Interviewer: The target, a gamma-butyrobetaine hydroxylase-like N-terminal domain-containing protein from an Armatimonadota bacterium, has this sequence: MTSPASPTLSDIAVSRSEGLCVLTWSDGRVDKLTLTTLRVECPCATCRDVREKRAASPLVVISGPPPSAELLAVEPVGGYAIRFQWADGHSSGIYSYSFLRDLADQLGEDDADSPAD

The starting design is an 88-residue minibinder: SNRFEFRYSIRFLQLLQSMDSESFREFLRLMAENPENAVEIFRRFLRSAARRGYQFSDEQRREMIELMRENFGVSEEETRRIIREALA

This is the structural model for those sequences.
Amino acid sequence: MTSPASPTLSDIAVSRSEGLCVLTWSDGRVDKLTLTTLRVECPCATCRDVREKRAASPLVVISGPPPSAELLAVEPVGGYAIRFQWADGHSSGIYSYSFLRDLADQLGEDDADSPAD
Amino acid sequence: SNRFEFRYSIRFLQLLQSMDSESFREFLRLMAENPENAVEIFRRFLRSAARRGYQFSDEQRREMIELMRENFGVSEEETRRIIREALA
């Protein structure tokens, strides 16, 4: 299956007060992701490992505060990704454009037109 | 009172990073704390990059002019002056 060239990220806007990150793509699509989602879904090896361990052991009790989702900076990586710098010092995740697009797609499917009850 | 909100084209961030990664990190740090001073922070970035030996191509100069207008509302004439002064 062949598809058109994957869209690239054109613009990023962050509202720290609202905890939102707005991604504008080269095909014109606009996606909104929360900063909490971006922090929890960090693709670095350490964060993936934590998510896998929690999924494998639902009885694991997590003590301590959750990771901070306060964003300090965004920087491009290699023309295909961005890196977020978090206030807790975490910055090892490389968020490829395809990763961000897939994440936005997954959340769009979860948010598909469910009315507030 | 210490809120930071930023909006950037990815092209702008890529351009600054490509010129000098150390100056770019300082630019990001200063912008997070003082976004109202964006043009002066950009001037500091350019001086730092130029002192470290960065040289603009004609295409990069044109791209910078476009991106400064788009991201900060700075006129072409002012951007050319800022670049000229930093490279002097």

Where do they meet?

Designer: The binder's strand runs alongside a target strand, with backbone hydrogen bonds from binder F6 and Y8 to target V14 and I12. Binder I10 bonds to the backbone of target S10. Further along, helical binder residues L13, Q14, Q17, F24 and L28 cover the target's A73 to P76 stretch. Every structure and outcome here is computed, with no experiment to confirm it.

Interviewer: What does the first trial, E5D+Q14R, do?

Designer: It is expected to make little difference, so the starting design remains the running best. In the binder's strand, the shorter D5 trades contact with target S15 for a hydrogen bond to the target's R16 backbone. R14 lies against target P76 as the glutamine did, while binder L28 loses target A73.

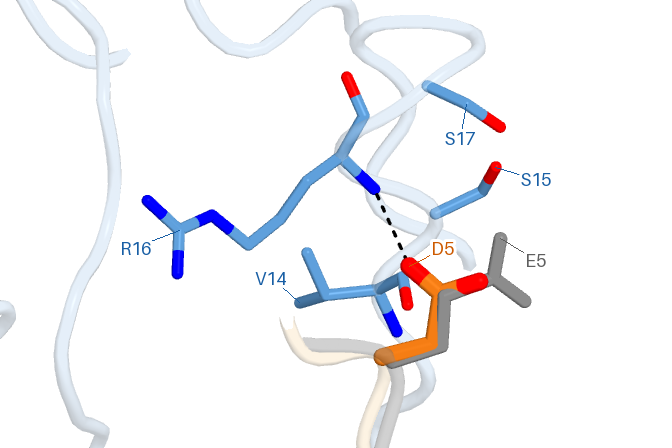
E5D near target V14, S15, R16 and S17, with the old side chain gray, the new one orange and target residues blue. Throughout, dashed lines are the polar contacts of just the one model drawn; only those that persist from model to model count as bonds in the text.

Interviewer: And L13I+Q14M?

Designer: That pair is expected to hurt badly, and the binder can no longer be placed with confidence. Both original residues rest against target P76 from the first helix. Isoleucine branches closer to the backbone and methionine removes a polar group, but either could be responsible.

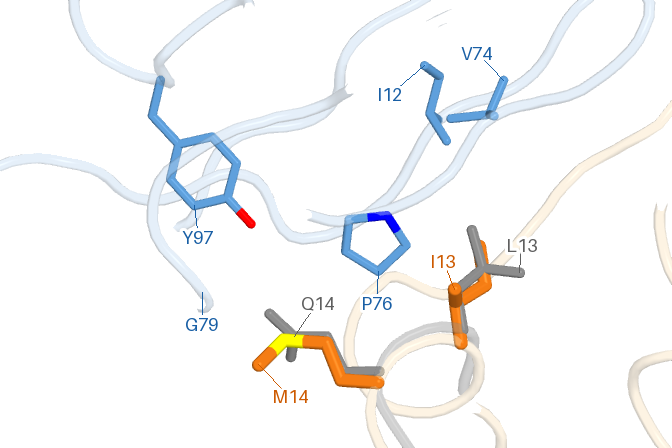
L13I and Q14M near target I12, V74 and P76.

Interviewer: How about F6L+F72Q?

Designer: This is expected to help, and it becomes the running best. L6 keeps the backbone bond and side-chain contact with target V14, but touches target R16 instead of V74. Binder Y8 now nestles against target I12 and V74, perhaps using room the ring has vacated. Binder position 72, in the fourth helix, has no lasting target contact either way, and the two mutations' contributions cannot be separated.

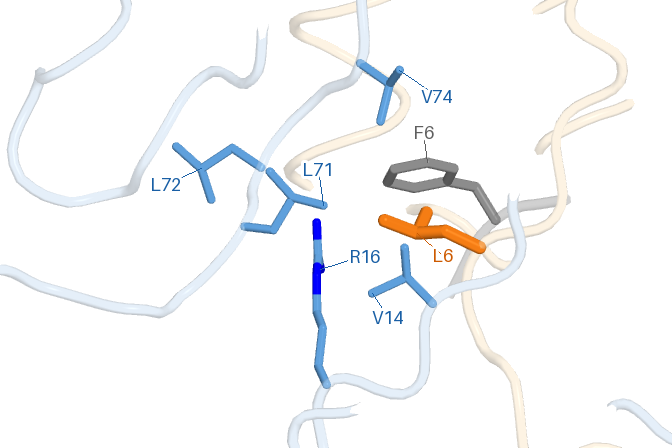
F6L among target V14, R16, L72 and V74.

Interviewer: With those carried forward, what about R7H?

Designer: It is expected to hurt greatly, leaving no reliable bound arrangement. Binder R7 lies across target A13 within the paired strands. A short ring may be a poor substitute for arginine's long, flexible, charged side chain.

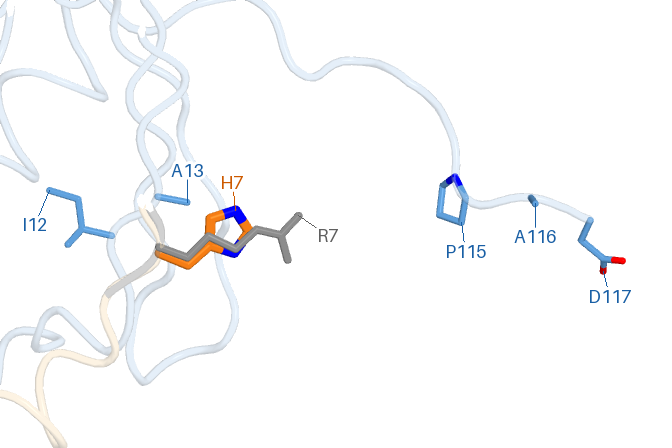
R7H beside target I12 and A13.

Interviewer: What comes of L67A+A88Q?

Designer: Expect these to hurt severely, with the binder's placement becoming uncertain. Neither L67 in its fourth helix nor A88 at its end consistently touches the target, so the contacts offer no explanation. Trimming the leucine might weaken the binder's own fold.

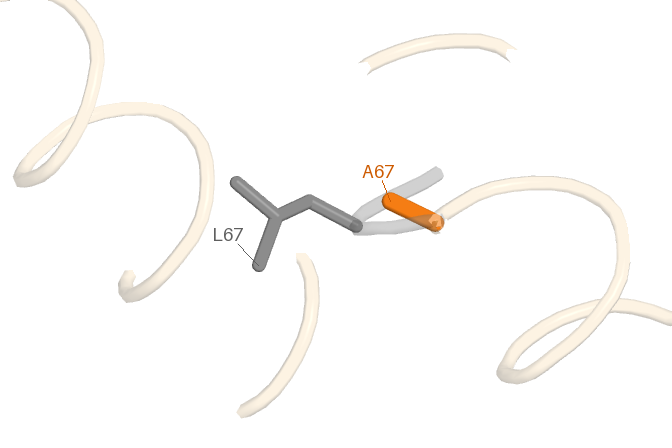
L67A, with the variant laid onto the earlier design's pose and no target residue close enough to draw.

Interviewer: Then L13M alone?

Designer: That is expected to hurt. Methionine keeps leucine's contact with target P76 and also reaches V74, so touching more residues need not mean a better design. Leucine's shape may simply fit this spot better.

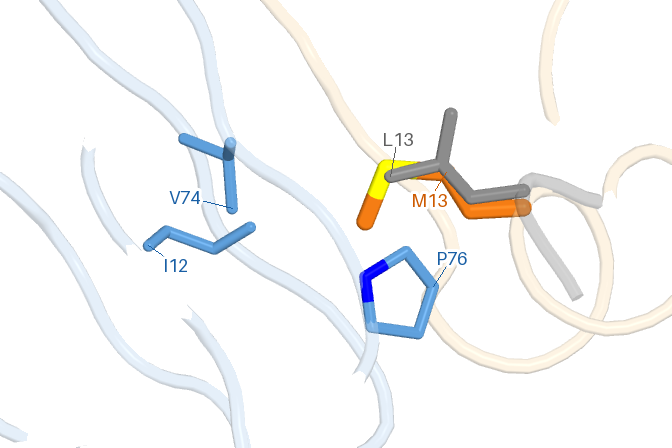
L13M near target I12, V74 and P76.

Interviewer: What happens with L6T+I10N?

Designer: They are expected to hurt a great deal, and no convincing complex emerges. Binder L6 had lain against target V14 and R16, and binder I10 against target L9 and S10. Making both polar plausibly strips hydrophobic cover from the two ends of the strand pairing.

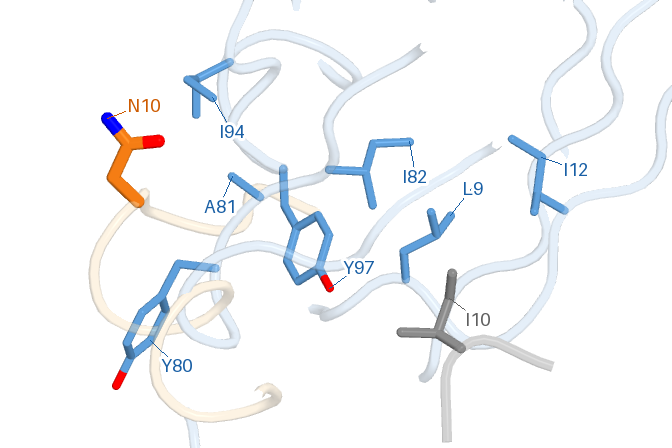
I10N near target L9, I12 and I82, with the variant laid onto the earlier design's pose.

Interviewer: And R3K+R7F?

Designer: This combination is also expected to hurt heavily, with the docking left unresolved. Binder R3, in the opening loop, had a salt bridge to target E18 and a backbone hydrogen bond to target S15. Lysine keeps the charge but has different geometry, while phenylalanine puts another ring where R7 covered target A13. Either change may matter.

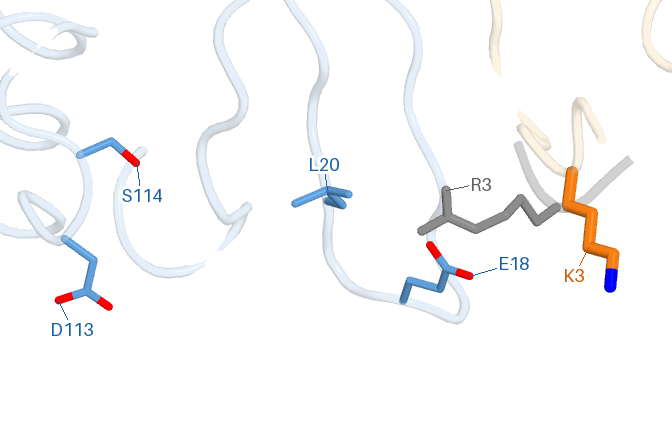
R3K near target E18 and L20.

Interviewer: What does F4K+L6E do?

Designer: It is expected to hurt sharply. Binder F4 spreads from the opening loop over target A13, V14, S15, L20 and V22, whereas lysine only grazes V14 and S15. E6 keeps its backbone bond and forms a salt bridge with target R16, and binder R7 forms one with target D11. But binder R3 and E5 lose hydrogen bonds along the target strand. The new charge pairs seem a poor exchange for those and the hydrophobic contact.

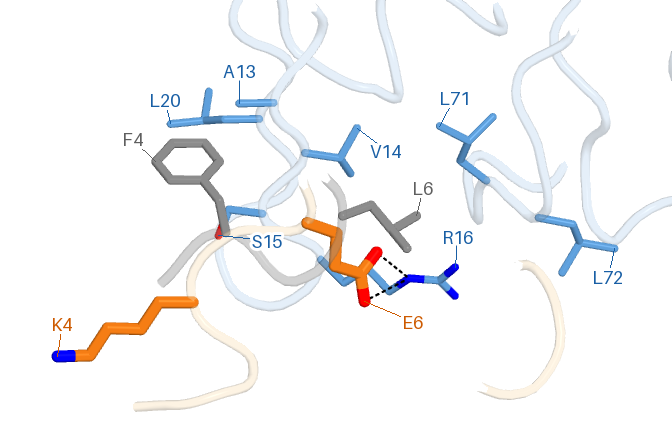
F4K and L6E near target A13, V14, S15, R16 and L20.

Interviewer: What about F4D?

Designer: By itself, that mutation is expected to hurt. Aspartate touches target R16 and bonds to it backbone to backbone, but abandons the patch the ring covered. Binder R3 and E5 again lose hydrogen bonds, suggesting that phenylalanine also holds its neighbours in position.

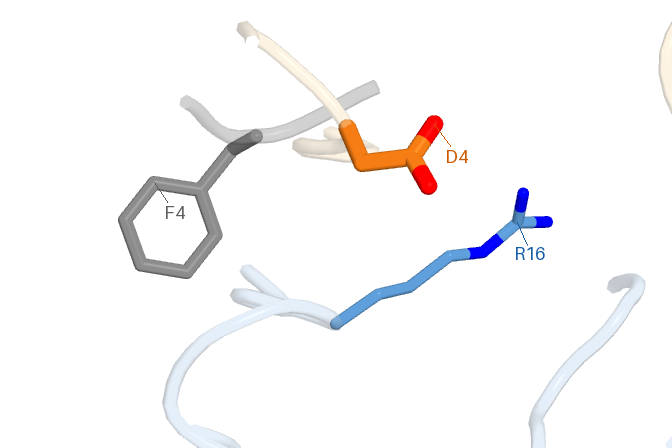
F4D beside target R16, with the old binder laid onto the new pose.

Interviewer: And F4N+L6A?

Designer: Together they are expected to hurt. N4 merely brushes target V14 through S17, and A6 retains only its backbone bond to V14. Binder R7 gains the salt bridge to target D11 and binder I10 reaches target I12, but the same R3 and E5 bonds disappear. Both side chains shrink, probably leaving too little nonpolar contact.

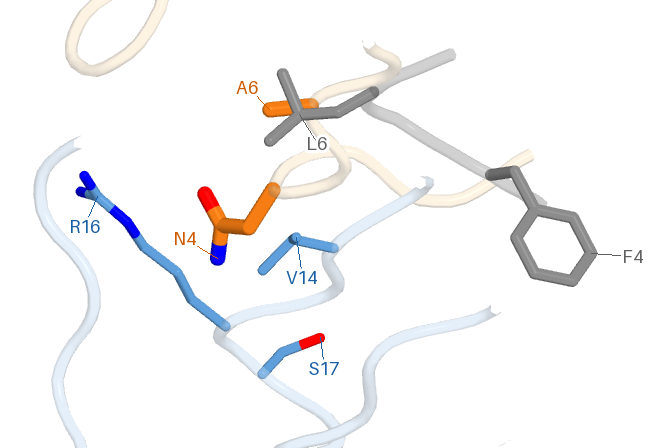
F4N and L6A near target V14, R16 and S17, with the old binder laid onto the new pose.

Interviewer: How does E70R fare?

Designer: It is expected to hurt substantially, and the predicted pose becomes unreliable. Binder E70 sits in the fourth helix without a regular target partner. Reversing its charge could disturb the binder itself, but the contacts do not say.

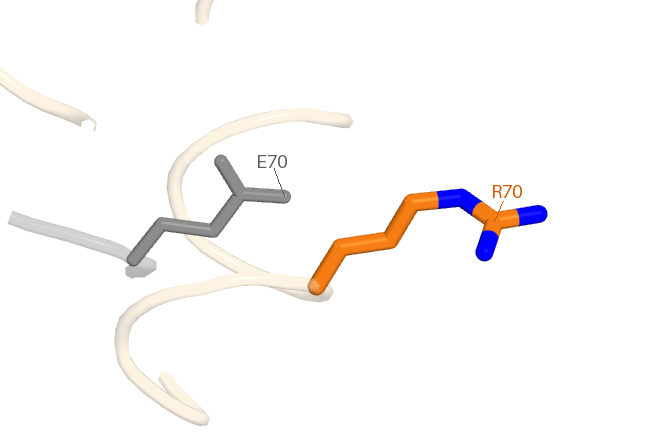
E70R, with the variant laid onto the earlier design's pose and no target residue close enough to draw.

Interviewer: And R25Q?

Designer: That one is expected to help, and it joins F6L+F72Q in the running best. The arginine in the binder's second helix made no persistent target contact, while glutamine hydrogen-bonds to target E75. Its shorter amide may be better placed to meet that carboxylate. The gain comes even though binder L6 loses side-chain contact with target V14, and binder Y8 with target I12 and V74.

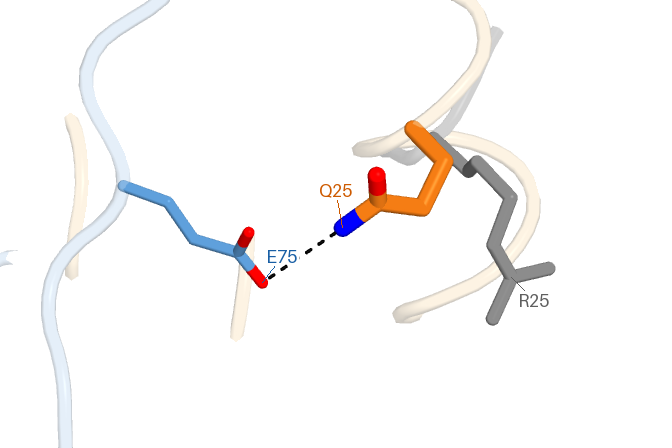
R25Q beside target E75.

Interviewer: What does F4D do on this new background?

Designer: Here it is expected to hurt badly. The ring's contacts with target A13, V14, S15 and V22 give way to a backbone bond with target R16. Binder R3 also loses target S15 and its salt bridge to E18. Binder Y8 regains target I12 and V74, which apparently cannot compensate.

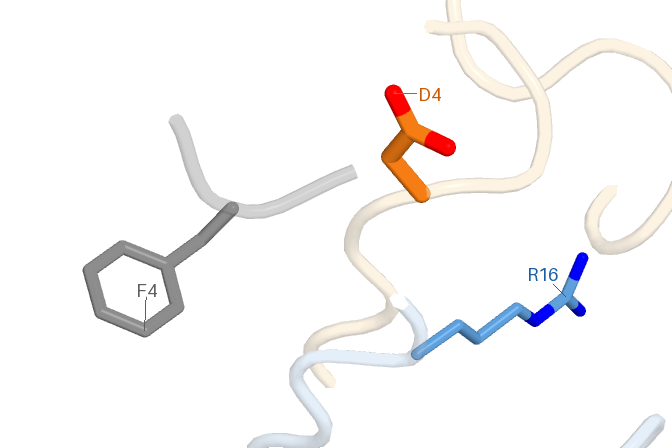
F4D next to target R16, with the old binder laid onto the new pose.

Interviewer: And F4D+Y54R?

Designer: The pair is expected to hurt, though less than F4D alone. D4 again leaves the patch, bonding to target R16 and touching S17, and binder R3 loses the same partners. Binder R7 gains a salt bridge to target D11. Binder loop position 54 stays off the target with either residue, so any softening from Y54R is presumably indirect.

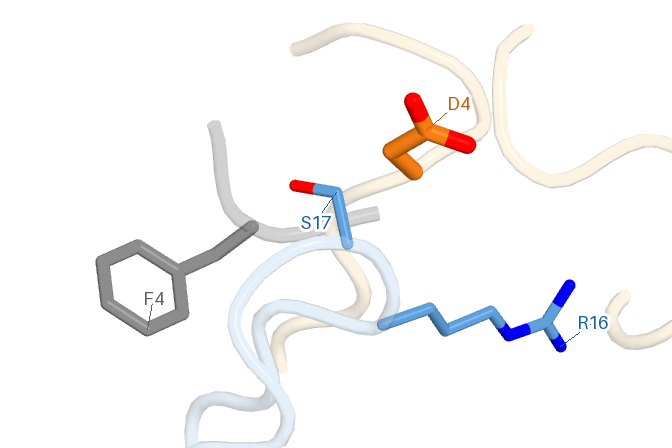
F4D near target R16 and S17, with the old binder laid onto the new pose.

Interviewer: What about R11E?

Designer: Expect it to hurt considerably. Binder R11, in the first helix, has no stable target contact, and glutamate only skims target S10. Binder R3 loses its salt bridge to target E18. A negative charge may be unwelcome near a strand carrying target D11, though that is an inference.

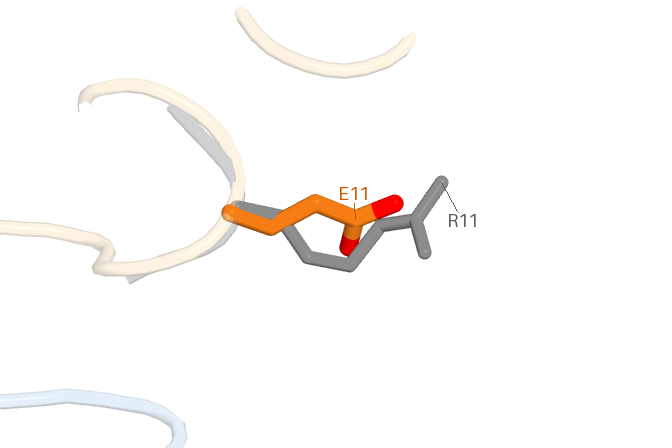
R11E, with no target residue close enough to draw.

Interviewer: And S48M?

Designer: It is expected to hurt by a wide margin. Neither residue engages the target from this spot in the binder's third helix, yet binder Q17 loses its hydrogen bond to target E75. The bulkier side chain might shift the helices, but the contacts explain little of so large a drop.

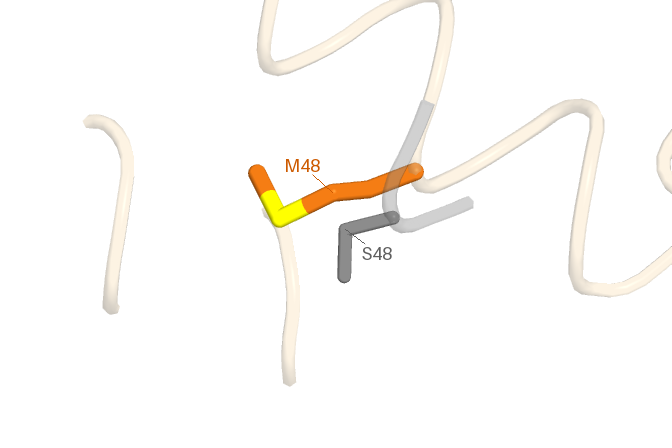
S48M, with no target residue close enough to draw.

Interviewer: What does F4N do alone?

Designer: It is expected to hurt. Asparagine bonds to the backbone of target R16 and touches R16 and S17, leaving the ring's patch. Binder R3 swaps its bond to target S15 for one to R16 and loses E18, while binder E5 gains a bond to S15. Even an uncharged polar residue seems unable to replace phenylalanine.

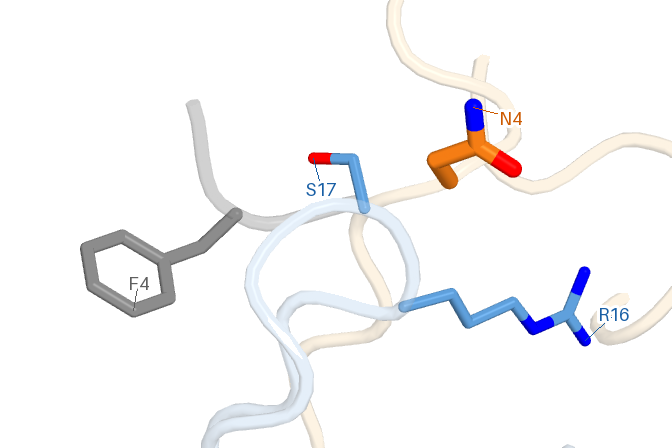
F4N near target R16 and S17, with the old binder laid onto the new pose.

Interviewer: Which design is best overall?

Designer: The one carrying F6L+R25Q+F72Q, which has a confidently modelled interface and is predicted to be far better than the start: SNRFELRYSIRFLQLLQSMDSESFQEFLRLMAENPENAVEIFRRFLRSAARRGYQFSDEQRREMIELMRENQGVSEEETRRIIREALA

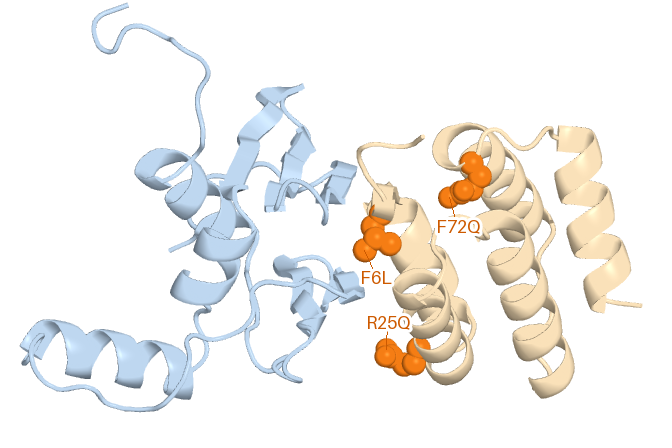
The whole final complex, with the target pale blue, the binder pale orange and side chains that differ from the start as orange spheres.

Interviewer: What does this target want from a binder?

Designer: The predictions favor a strand paired with target I12 and V14 through the backbone of binder positions 5, 6 and 8. Ahead of it, they favor phenylalanine at binder position 4, covering target A13 to S15 and V22, and arginine at 3, paired with target E18. The best design has leucine at 6, arginine at 7 over target A13, and isoleucine at 10 against target L9, although the mutations at 3, 6 and 10 appear only in pairs.

On the helices, they favor leucine at binder position 13 against target P76, with Q14 and F24 alongside, and glutamines at 17 and 25 hydrogen-bonding to target E75.

They disfavor polar or charged residues at binder position 4, rings at 7, methionine at 13 or 48, and charge reversals at 11 or 70. Even positions away from the target need care, and new salt bridges do not appear to repay the loss of hydrophobic contact.